# Reshaping a minibinder against CysO-cysteine peptidase

The starting design was a 63-residue minibinder that laid two helices against a bacterial protein, CysO-cysteine peptidase. Nothing was tested at the bench: every structure and every effect on binding here is a model's prediction.

Target: MIRLSRAHYEAIVAHARQEVPRECCGLLAGQGERVERVYPIANRADQAADLFAERDLMPRAGADPALLPTERYFMDPEELFRALREIEAQALQHLANYHSHPATPARPSRTDIEFAAYWPHVYHLICSLADPDRPDLRAFRIVDGQATEVPIVVEDE

Starting binder: MKTLAERFDPLELVMIRAYARSKKTYKNPKTEEDRKEAREMLDELEEAAPEDVKEEFKEIDKQ

Predicted starting complex, target first:
């Protein structure tokens, strides 16, 4: 259902590892079900409330705002805007969002499902590093608050 | 009173959020390079945004 090259798979895992204990995030672009580009995006969950003054832009966590990026993600809006423009300029489709779970399994949280409502037509990939030696990358469609896992095919070059 | 998420689709929200962040940086930059990058982002957003989104930019400018 989602087709990744080995190189793109490794780029996602590397990004997830670089950001531990924070969640990483980003976009995948391509054609049909085939990923052609990976766009890493900075996680600004710690800054979201200060920047917008609107409470509905960011769910409230019980933790210190500085610790929010270890528990959830919020894509940097400037980087996100430029990535989306680049995807369009390359005549590609925005296929998926991805993020990581540094300590939890590759399953969408309640918060992940709520955020998926903003992106109803893309796949959602989660890279779990709950076992750091065995990264677990899974993909989901999230429709009407329901997550359904879809296969990932990693293609060797 | 409608929220931004109720008024705008996801791409429009991205543009509004990017504008708010870039405007804050432009007003209080840490470096001259940050100011220049914020100016560039504001210009790109003004060029790309539909009119309803540009009206929201004007509300941000008042803040």
């Amino acid at each position: 259902m989602i087709r990744l090259s080995r190189a793109h798979y490794e780029a996602i895992v590397a990004h997830a590892r670089q950001e531990v204990p924070r969640e990483c995030c980003g976009l995948l672009a391509g054609q049909g079900e085939r990923v052609e580009r990976v766009y890493p995006i900075a996680n600004r969950a710690d800054q979201a409330a200060d920047l917008f003054a609107e409470r509905d832009l960011m769910p409230r966590a019980g933790a210190d705002p500085a610790l929010l990026p270890t528990e959830r993600y919020f894509m940097d809006p400037e980087e996100l805007f430029r990535a989306l423009r680049e995807i369009e300029a390359q005549a590609l489709q925005h296929l998926a969002n991805y993020h990581s779970h540094p300590a939890t399994p590759a399953r969408p949280s309640r918060t992940d499902i709520e955020f998926a409502a903003y992106w109803p037509h893309v796949y959602h990939l989660i890279c779990s590093l709950a076992d750091p030696d065995r990264p677990d990358l899974r993909a989901f469609r999230i429709v009407d608050g329901q997550a359904t896992e879809v296969p990932i095919v990693v293609e060797d070059e | 009173m409608k929220t931004l998420a109720e008024r705008f689709d996801p791409l429009e929200l991205v543009m509004i959020r990017a504008y708010a962040r870039s405007k804050k940086t432009y007003k209080n930059p840490k470096t001259e390079e940050d100011r220049k990058e914020a100016r560039e982002m504001l210009d790109e957003l003004e060029e790309a945004a539909p009119e309803d989104v540009k009206e929201e930019f004007k509300e941000i400018d008042k803040q």

The binder's first helix did most of the touching. At one end, P10 and L13, along with A5 in the preceding loop, rested on target Y118. In the middle, L11, V14 and M15 covered a hydrophobic patch made of target L80, F81, L84 and W119. Farther along, R17 and A18 lay over target P77, while R21 and S22 met the target's acidic D76 and E78. From the second helix, M41, L45 and A48 closed around target F81, and E44 formed salt bridges with target R82 and R85.

Each variant was made from the best design so far, called the parent, and compared with it. All swaps are in the binder.

1. What E40Y/E44P did to predicted binding was reduce it sharply. In the second helix, E40 had only grazed target R82, whereas Y40 lay against target R85 and made a backbone hydrogen bond with it. P44 touched target F81 and R85 but gave up the glutamate's salt bridges, and the binder shifted. Lost charge pairing and a proline inside a helix are plausible causes, though the swaps were not separated.

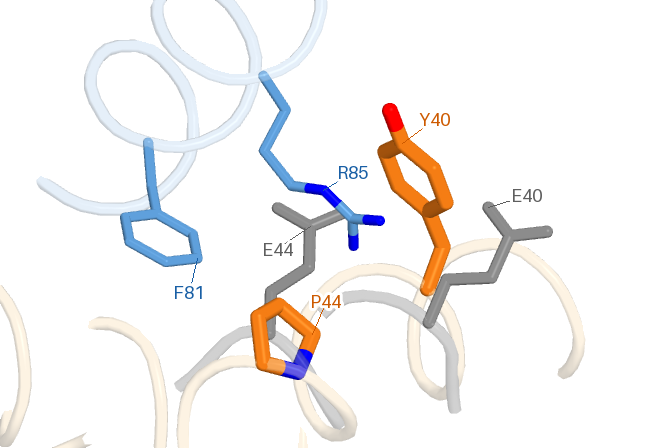
E40Y/E44P beside target F81 and R85, with the old binder laid onto the new pose, old side chains gray, new ones orange and target residues blue. Here and below, any dashes link polar atoms that lie close in one sampled model; some don't hold up in repeat predictions, and the text doesn't count them.

2. The binder with L45F was a far weaker predicted hit than the parent. L45 had sat against target F81 from the second helix, and with phenylalanine there the model could not place the binder reliably. The space beside F81 may be too tight for a rigid aromatic ring.

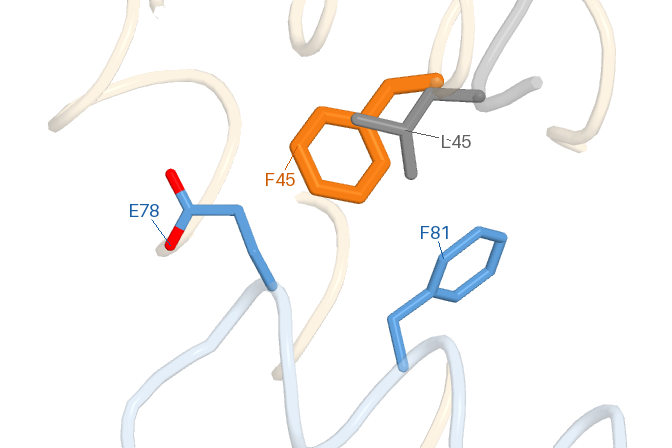
L45F with target E78 and F81.

3. In mutant E44D, modelled binding was greatly diminished. Aspartate keeps the negative charge but is one methylene shorter. The salt bridges to target R82 and R85 disappeared, D44 only brushed target F81 and R85, and the binder moved, losing contacts that included V14 on target W119. This suggests that the position needs reach as well as charge.

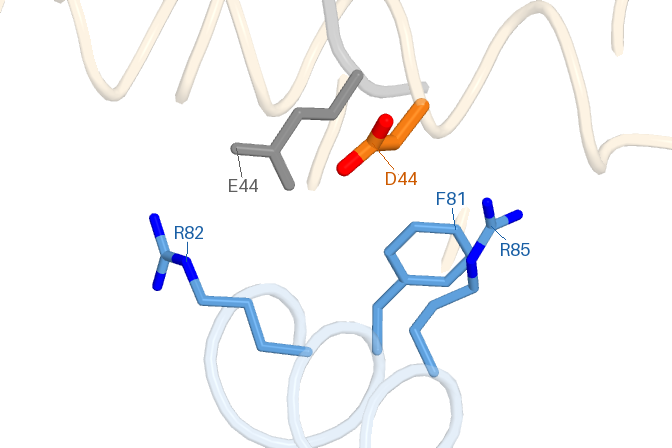
E44D with target F81, R82 and R85.

4. A5V/A20V/S22R was predicted to weaken binding severely. V5 added target L57 and M58 to its contact with Y118, and V20 on the first helix added target R55 to F52. R22 exchanged serine's hydrogen bonds to target E78 for a salt bridge, while binder V14 lost target W119. With so much apparently gained, the contacts do not readily explain the drop.

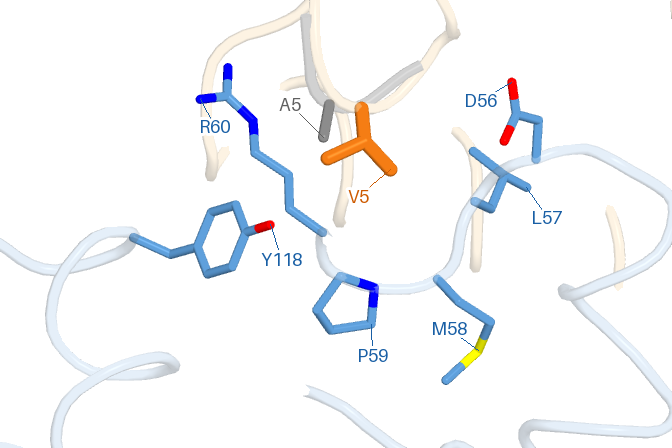
A5V with target L57, M58, Y118 and nearby residues.

5. The effect of R17G on computed binding was to reduce it. The long arginine had stretched from the first helix across target F52, F74 and P77, whereas glycine scarcely reached that surface. Binder A48 also came off target F81. Lost packing and glycine's tendency to loosen a helix could both have contributed.

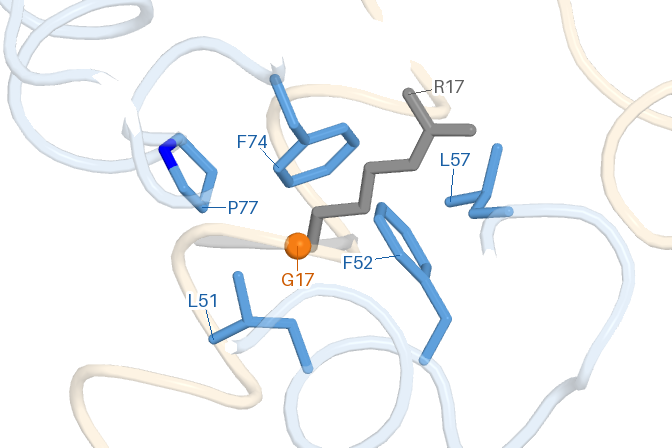
R17G with target L51, F52, L57, F74 and P77.

6. With V14I, the binder was a weaker hit than the parent in the model. Isoleucine touched the same target residues as valine, L80, F81 and W119, while binder R21 lost target L51. The contacts reveal little here, but an extra carbon may have crowded an already snug fit at the center of the interface.

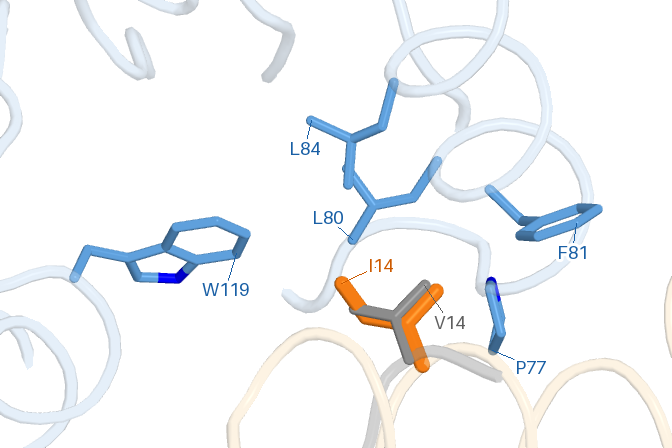
V14I with target P77, L80, F81, L84 and W119.

7. For mutant R21Q, predicted binding was enhanced. The arginine had made a salt bridge with target D76 but also sat close to the target's positively charged R44. Glutamine hydrogen-bonded to target D76 and E78, and elsewhere binder E44 settled against target R82. A neutral amide probably served the acids without being repelled by R44. This variant became the parent.

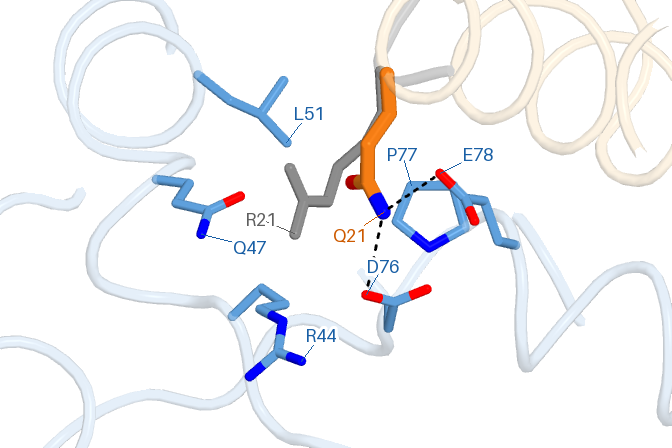
R21Q with target R44, D76, E78 and their neighbors.

8. L45F/A48H greatly weakened modelled binding. Both second-helix positions had bordered target F81, and enlarging them left no trustworthy bound structure. L45F had already been damaging alone, so it may account for the result, and the histidine's own effect is unknown.

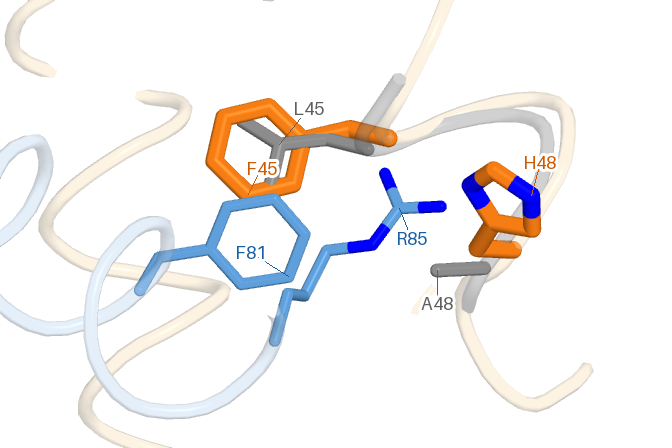
L45F/A48H laid onto the earlier design's pose, with target F81 and R85.

9. What A18E/E40G did to expected binding was cut it steeply. A18 had nestled against target P77 and E78, and E40 had been at the fringe near target R82. The variant's position was too uncertain to read contacts from. A glutamate at 18 would plausibly crowd and repel target E78, and glycine could also have destabilized the second helix.

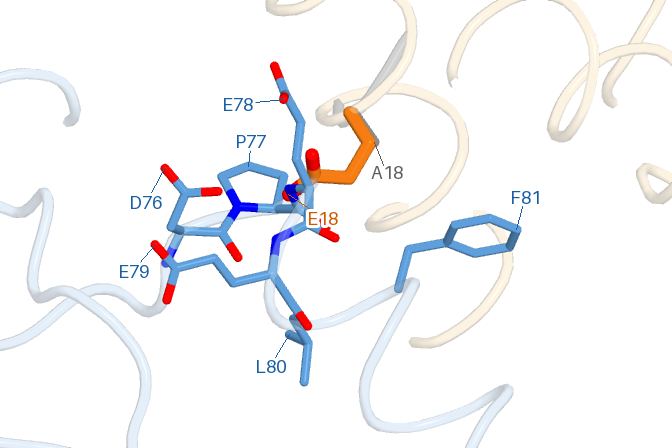
A18E laid onto the earlier design's pose, with target D76 through F81.

10. The binder carrying P10K/Q21E was predicted to be a much weaker hit. In the parent, P10 lay on target Y118 and W119, and Q21 hydrogen-bonded to target D76 and E78. No convincing arrangement emerged for the variant. Putting an acid beside those acids looks unfavorable, although the lysine may share the blame.

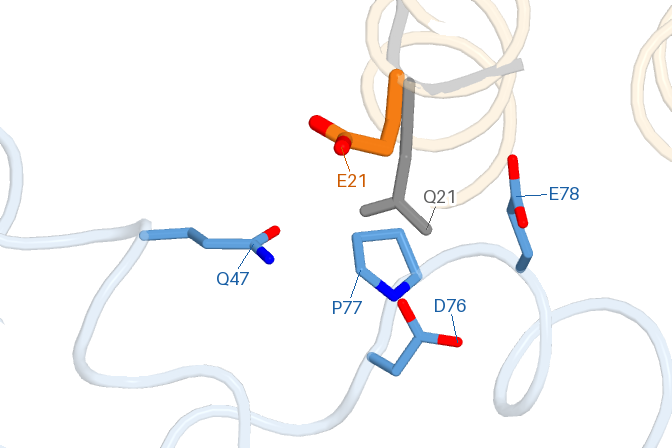
Q21E with target Q47, D76, P77 and E78.

11. Mutant Q21R/E40W/M41W showed heavily diminished computed binding. Restoring arginine undid the earlier gain, but the starting design had docked with that residue, and this variant found no dependable placement. That casts suspicion on the tryptophans, particularly at 41, where flexible methionine had fitted among target E78, F81 and R82.

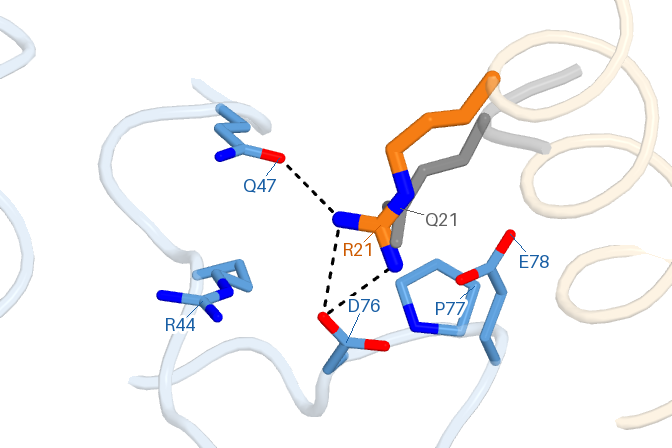
Q21R with target R44, Q47, D76, P77 and E78.

12. R17F left predicted binding essentially unchanged. Phenylalanine kept the arginine's contacts with target F74 and P77 and added F52 and L57. The arginine therefore seems to have been useful more for packing than for charge, though the wider coverage brought no clear reward. The parent kept R17.

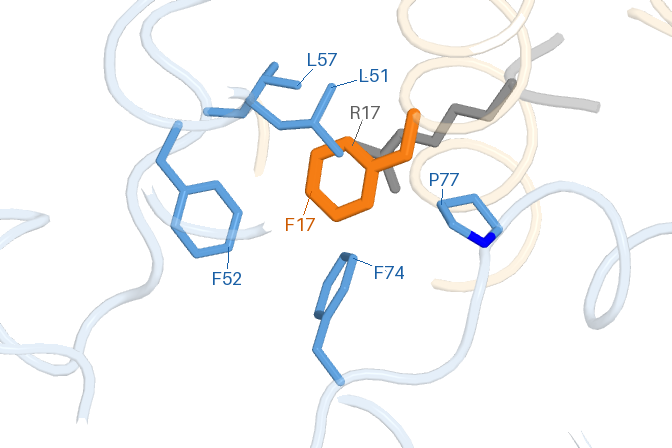
R17F with target L51, F52, L57, F74 and P77.

13. The effect of A5Q/E40I/L45W on modelled binding was a large reduction. A5 had touched target Y118, E40 had skimmed target R82, and L45 had leaned on target F81, but the new contacts could not be established. Given the result with phenylalanine at 45, the still larger tryptophan is the likeliest cause.

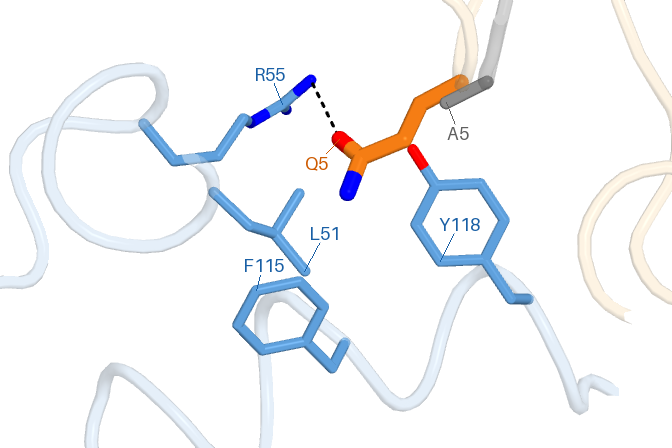
A5Q with target L51, R55, F115 and Y118.

14. With A5M/V14L/A18D, the binder was a far weaker predicted hit than the parent. The model did not settle on a binding mode. Leucine added bulk where V14 had met target L80 and F81, and aspartate brought a negative charge to where A18 had met target E78. Either could have hurt, and the part played by methionine in the loop is unresolved.

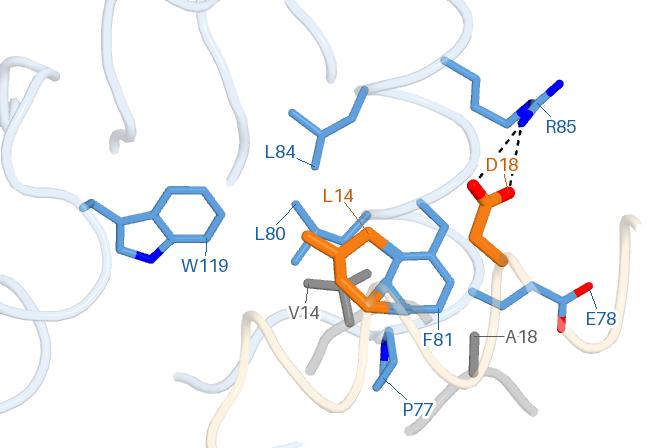
V14L/A18D with target E78, L80, F81 and surrounding residues.

15. In mutant A5E/L45V, computed binding was enhanced. Where alanine had touched only target Y118, E5 also lay along target P59 and R60, hydrogen-bonding to Y118 and the R60 backbone. The smaller V45 still reached target F81, while binder E44 lost some packing against target R82. The gain could reflect a better-anchored loop, an easier fit at F81, or both. Both swaps were carried forward.

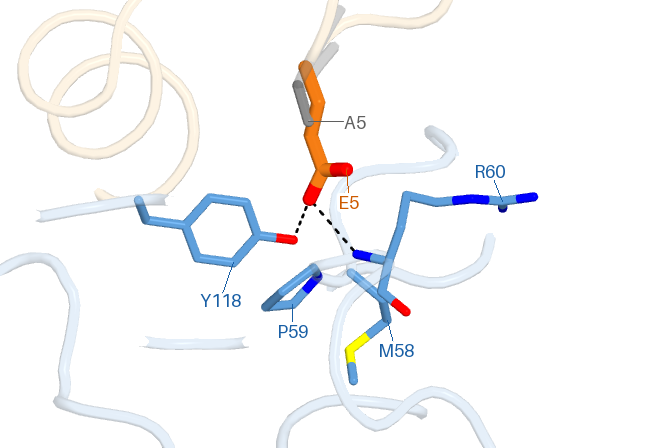
A5E with target M58, P59, R60 and Y118, the old binder laid onto the new pose.

16. P10A/R17A/S22A left modelled binding about where it was. A10 touched target W119 as well as Y118. In this parent, R17 had spread over target F52, L57, P59, F74 and P77 and hydrogen-bonded to the L57 backbone, of which alanine retained only F52 and P77. A22 lost serine's hydrogen bonds to target E78. Either those contacts mattered little or gains offset the losses, and the parent stayed in place.

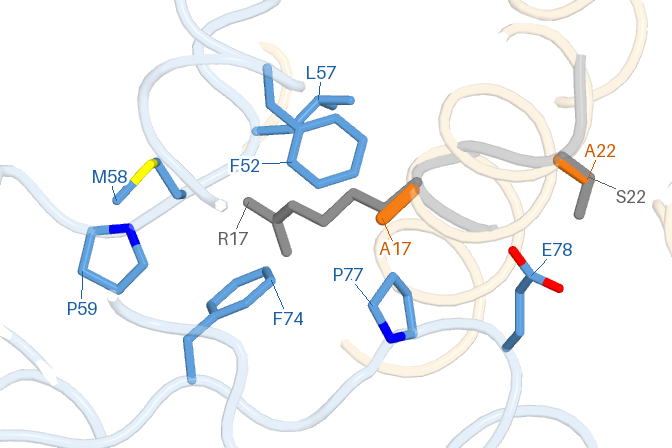
R17A/S22A with target F52, F74, P77, E78 and nearby residues.

17. What R17V/A18S/S22G did to predicted binding was lower it drastically. The original residues had covered the target from F52 across P77 to E78, and their replacements gave no reliable complex. Alanines at 17 and 22 had just been tolerated in combination, which points toward A18S. However, valine, serine and glycine all favor helices less than alanine does, so the damage may have been collective.

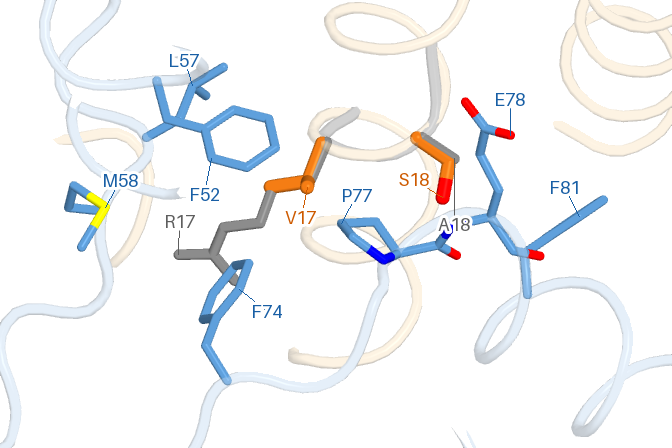
R17V/A18S laid onto the earlier design's pose, with target residues including F52, F74, P77 and E78.

18. The binder with A18V/E44N was a much weaker hit in the model. Its placement was uncertain, so the explanation rests on the parent's contacts. Valine would add branched bulk against target P77 and E78, and short, neutral asparagine could not keep E44's salt bridge to target R82. Either might have been enough.

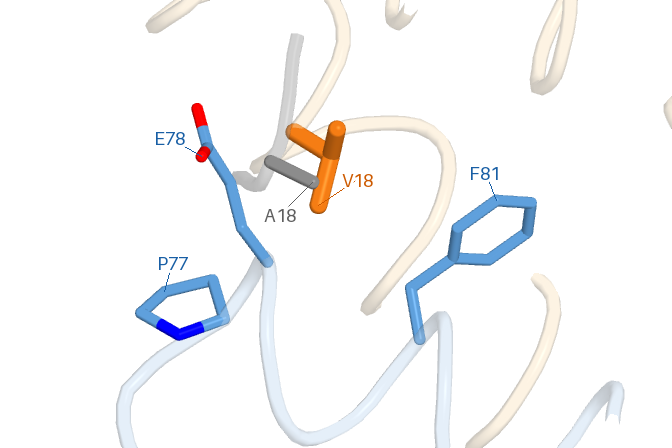
A18V with target P77, E78 and F81.

19. For mutant P10A/L11K/Q21N, predicted binding was enhanced. The binder shifted, A10 added target W119 to Y118, and binder E44 gained contact with target F81. K11, like the parent's leucine, only grazed target L84. N21 stayed against target E78 but lost glutamine's hydrogen bonds and its contacts with target L51 and F52, and binder E5 lost its hydrogen bond to target Y118. Better seating on the aromatic residues may have outweighed these losses, though the contacts do not settle it. All three swaps were kept.

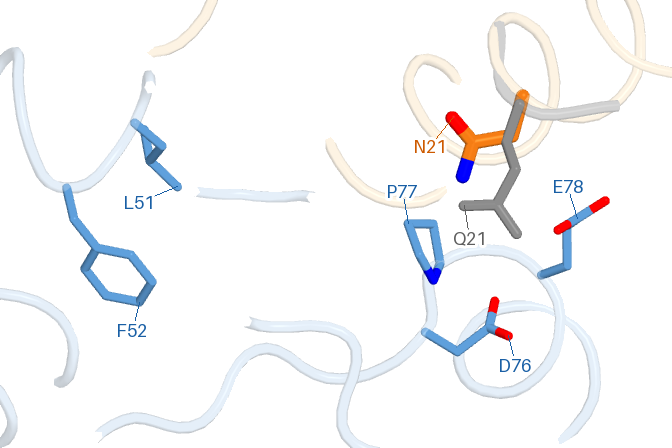
Q21N with target L51, F52, D76, P77 and E78.

Variant 19 was the best design overall. It differed from the start by A5E/P10A/L11K/R21N/L45V, had a confidently modelled interface, and was predicted to bind far better.

Final binder: MKTLEERFDAKELVMIRAYANSKKTYKNPKTEEDRKEAREMLDEVEEAAPEDVKEEFKEIDKQ

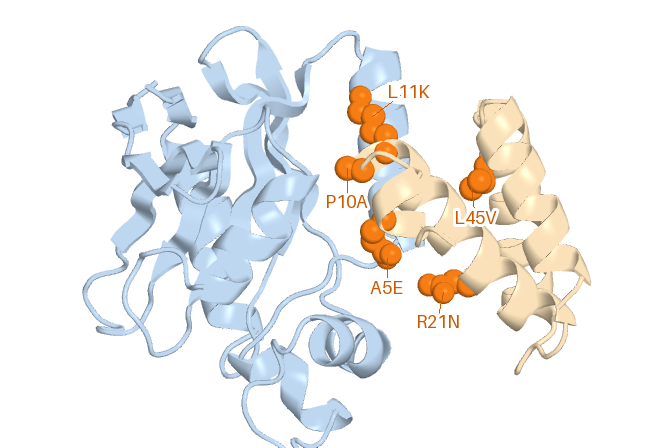
The whole final complex, with the target pale blue, the binder pale orange and side chains that differ from the start as orange spheres.

The predictions favor a binder that surrounds target F81 and the adjoining hydrophobic patch with nonaromatic side chains: valine at 14, methionines at 15 and 41, valine or leucine at 45, and alanine at 48. Even isoleucine at 14 was a setback, and every variant with an aromatic ring at 45 fared much worse. Beside this core, the predictions favor glutamate at 44, long enough to reach target R82 and R85. Alanine looks safest at 18, against target P77 and E78, although its replacements were only tried alongside other swaps.

Toward the edges, the predictions favor a neutral amide at 21 near target E78, and a side chain at 17 that can rest on target P77, with arginine and phenylalanine about equal. Binder positions 5, 10 and 13 cover target Y118, where glutamate at 5 and alanine at 10 each belonged to an improved combination. The things to avoid appear to be extra bulk around target F81, a shorter or uncharged residue at 44, acids facing target D76 and E78, and glycine or proline in the middle of the contacting helices.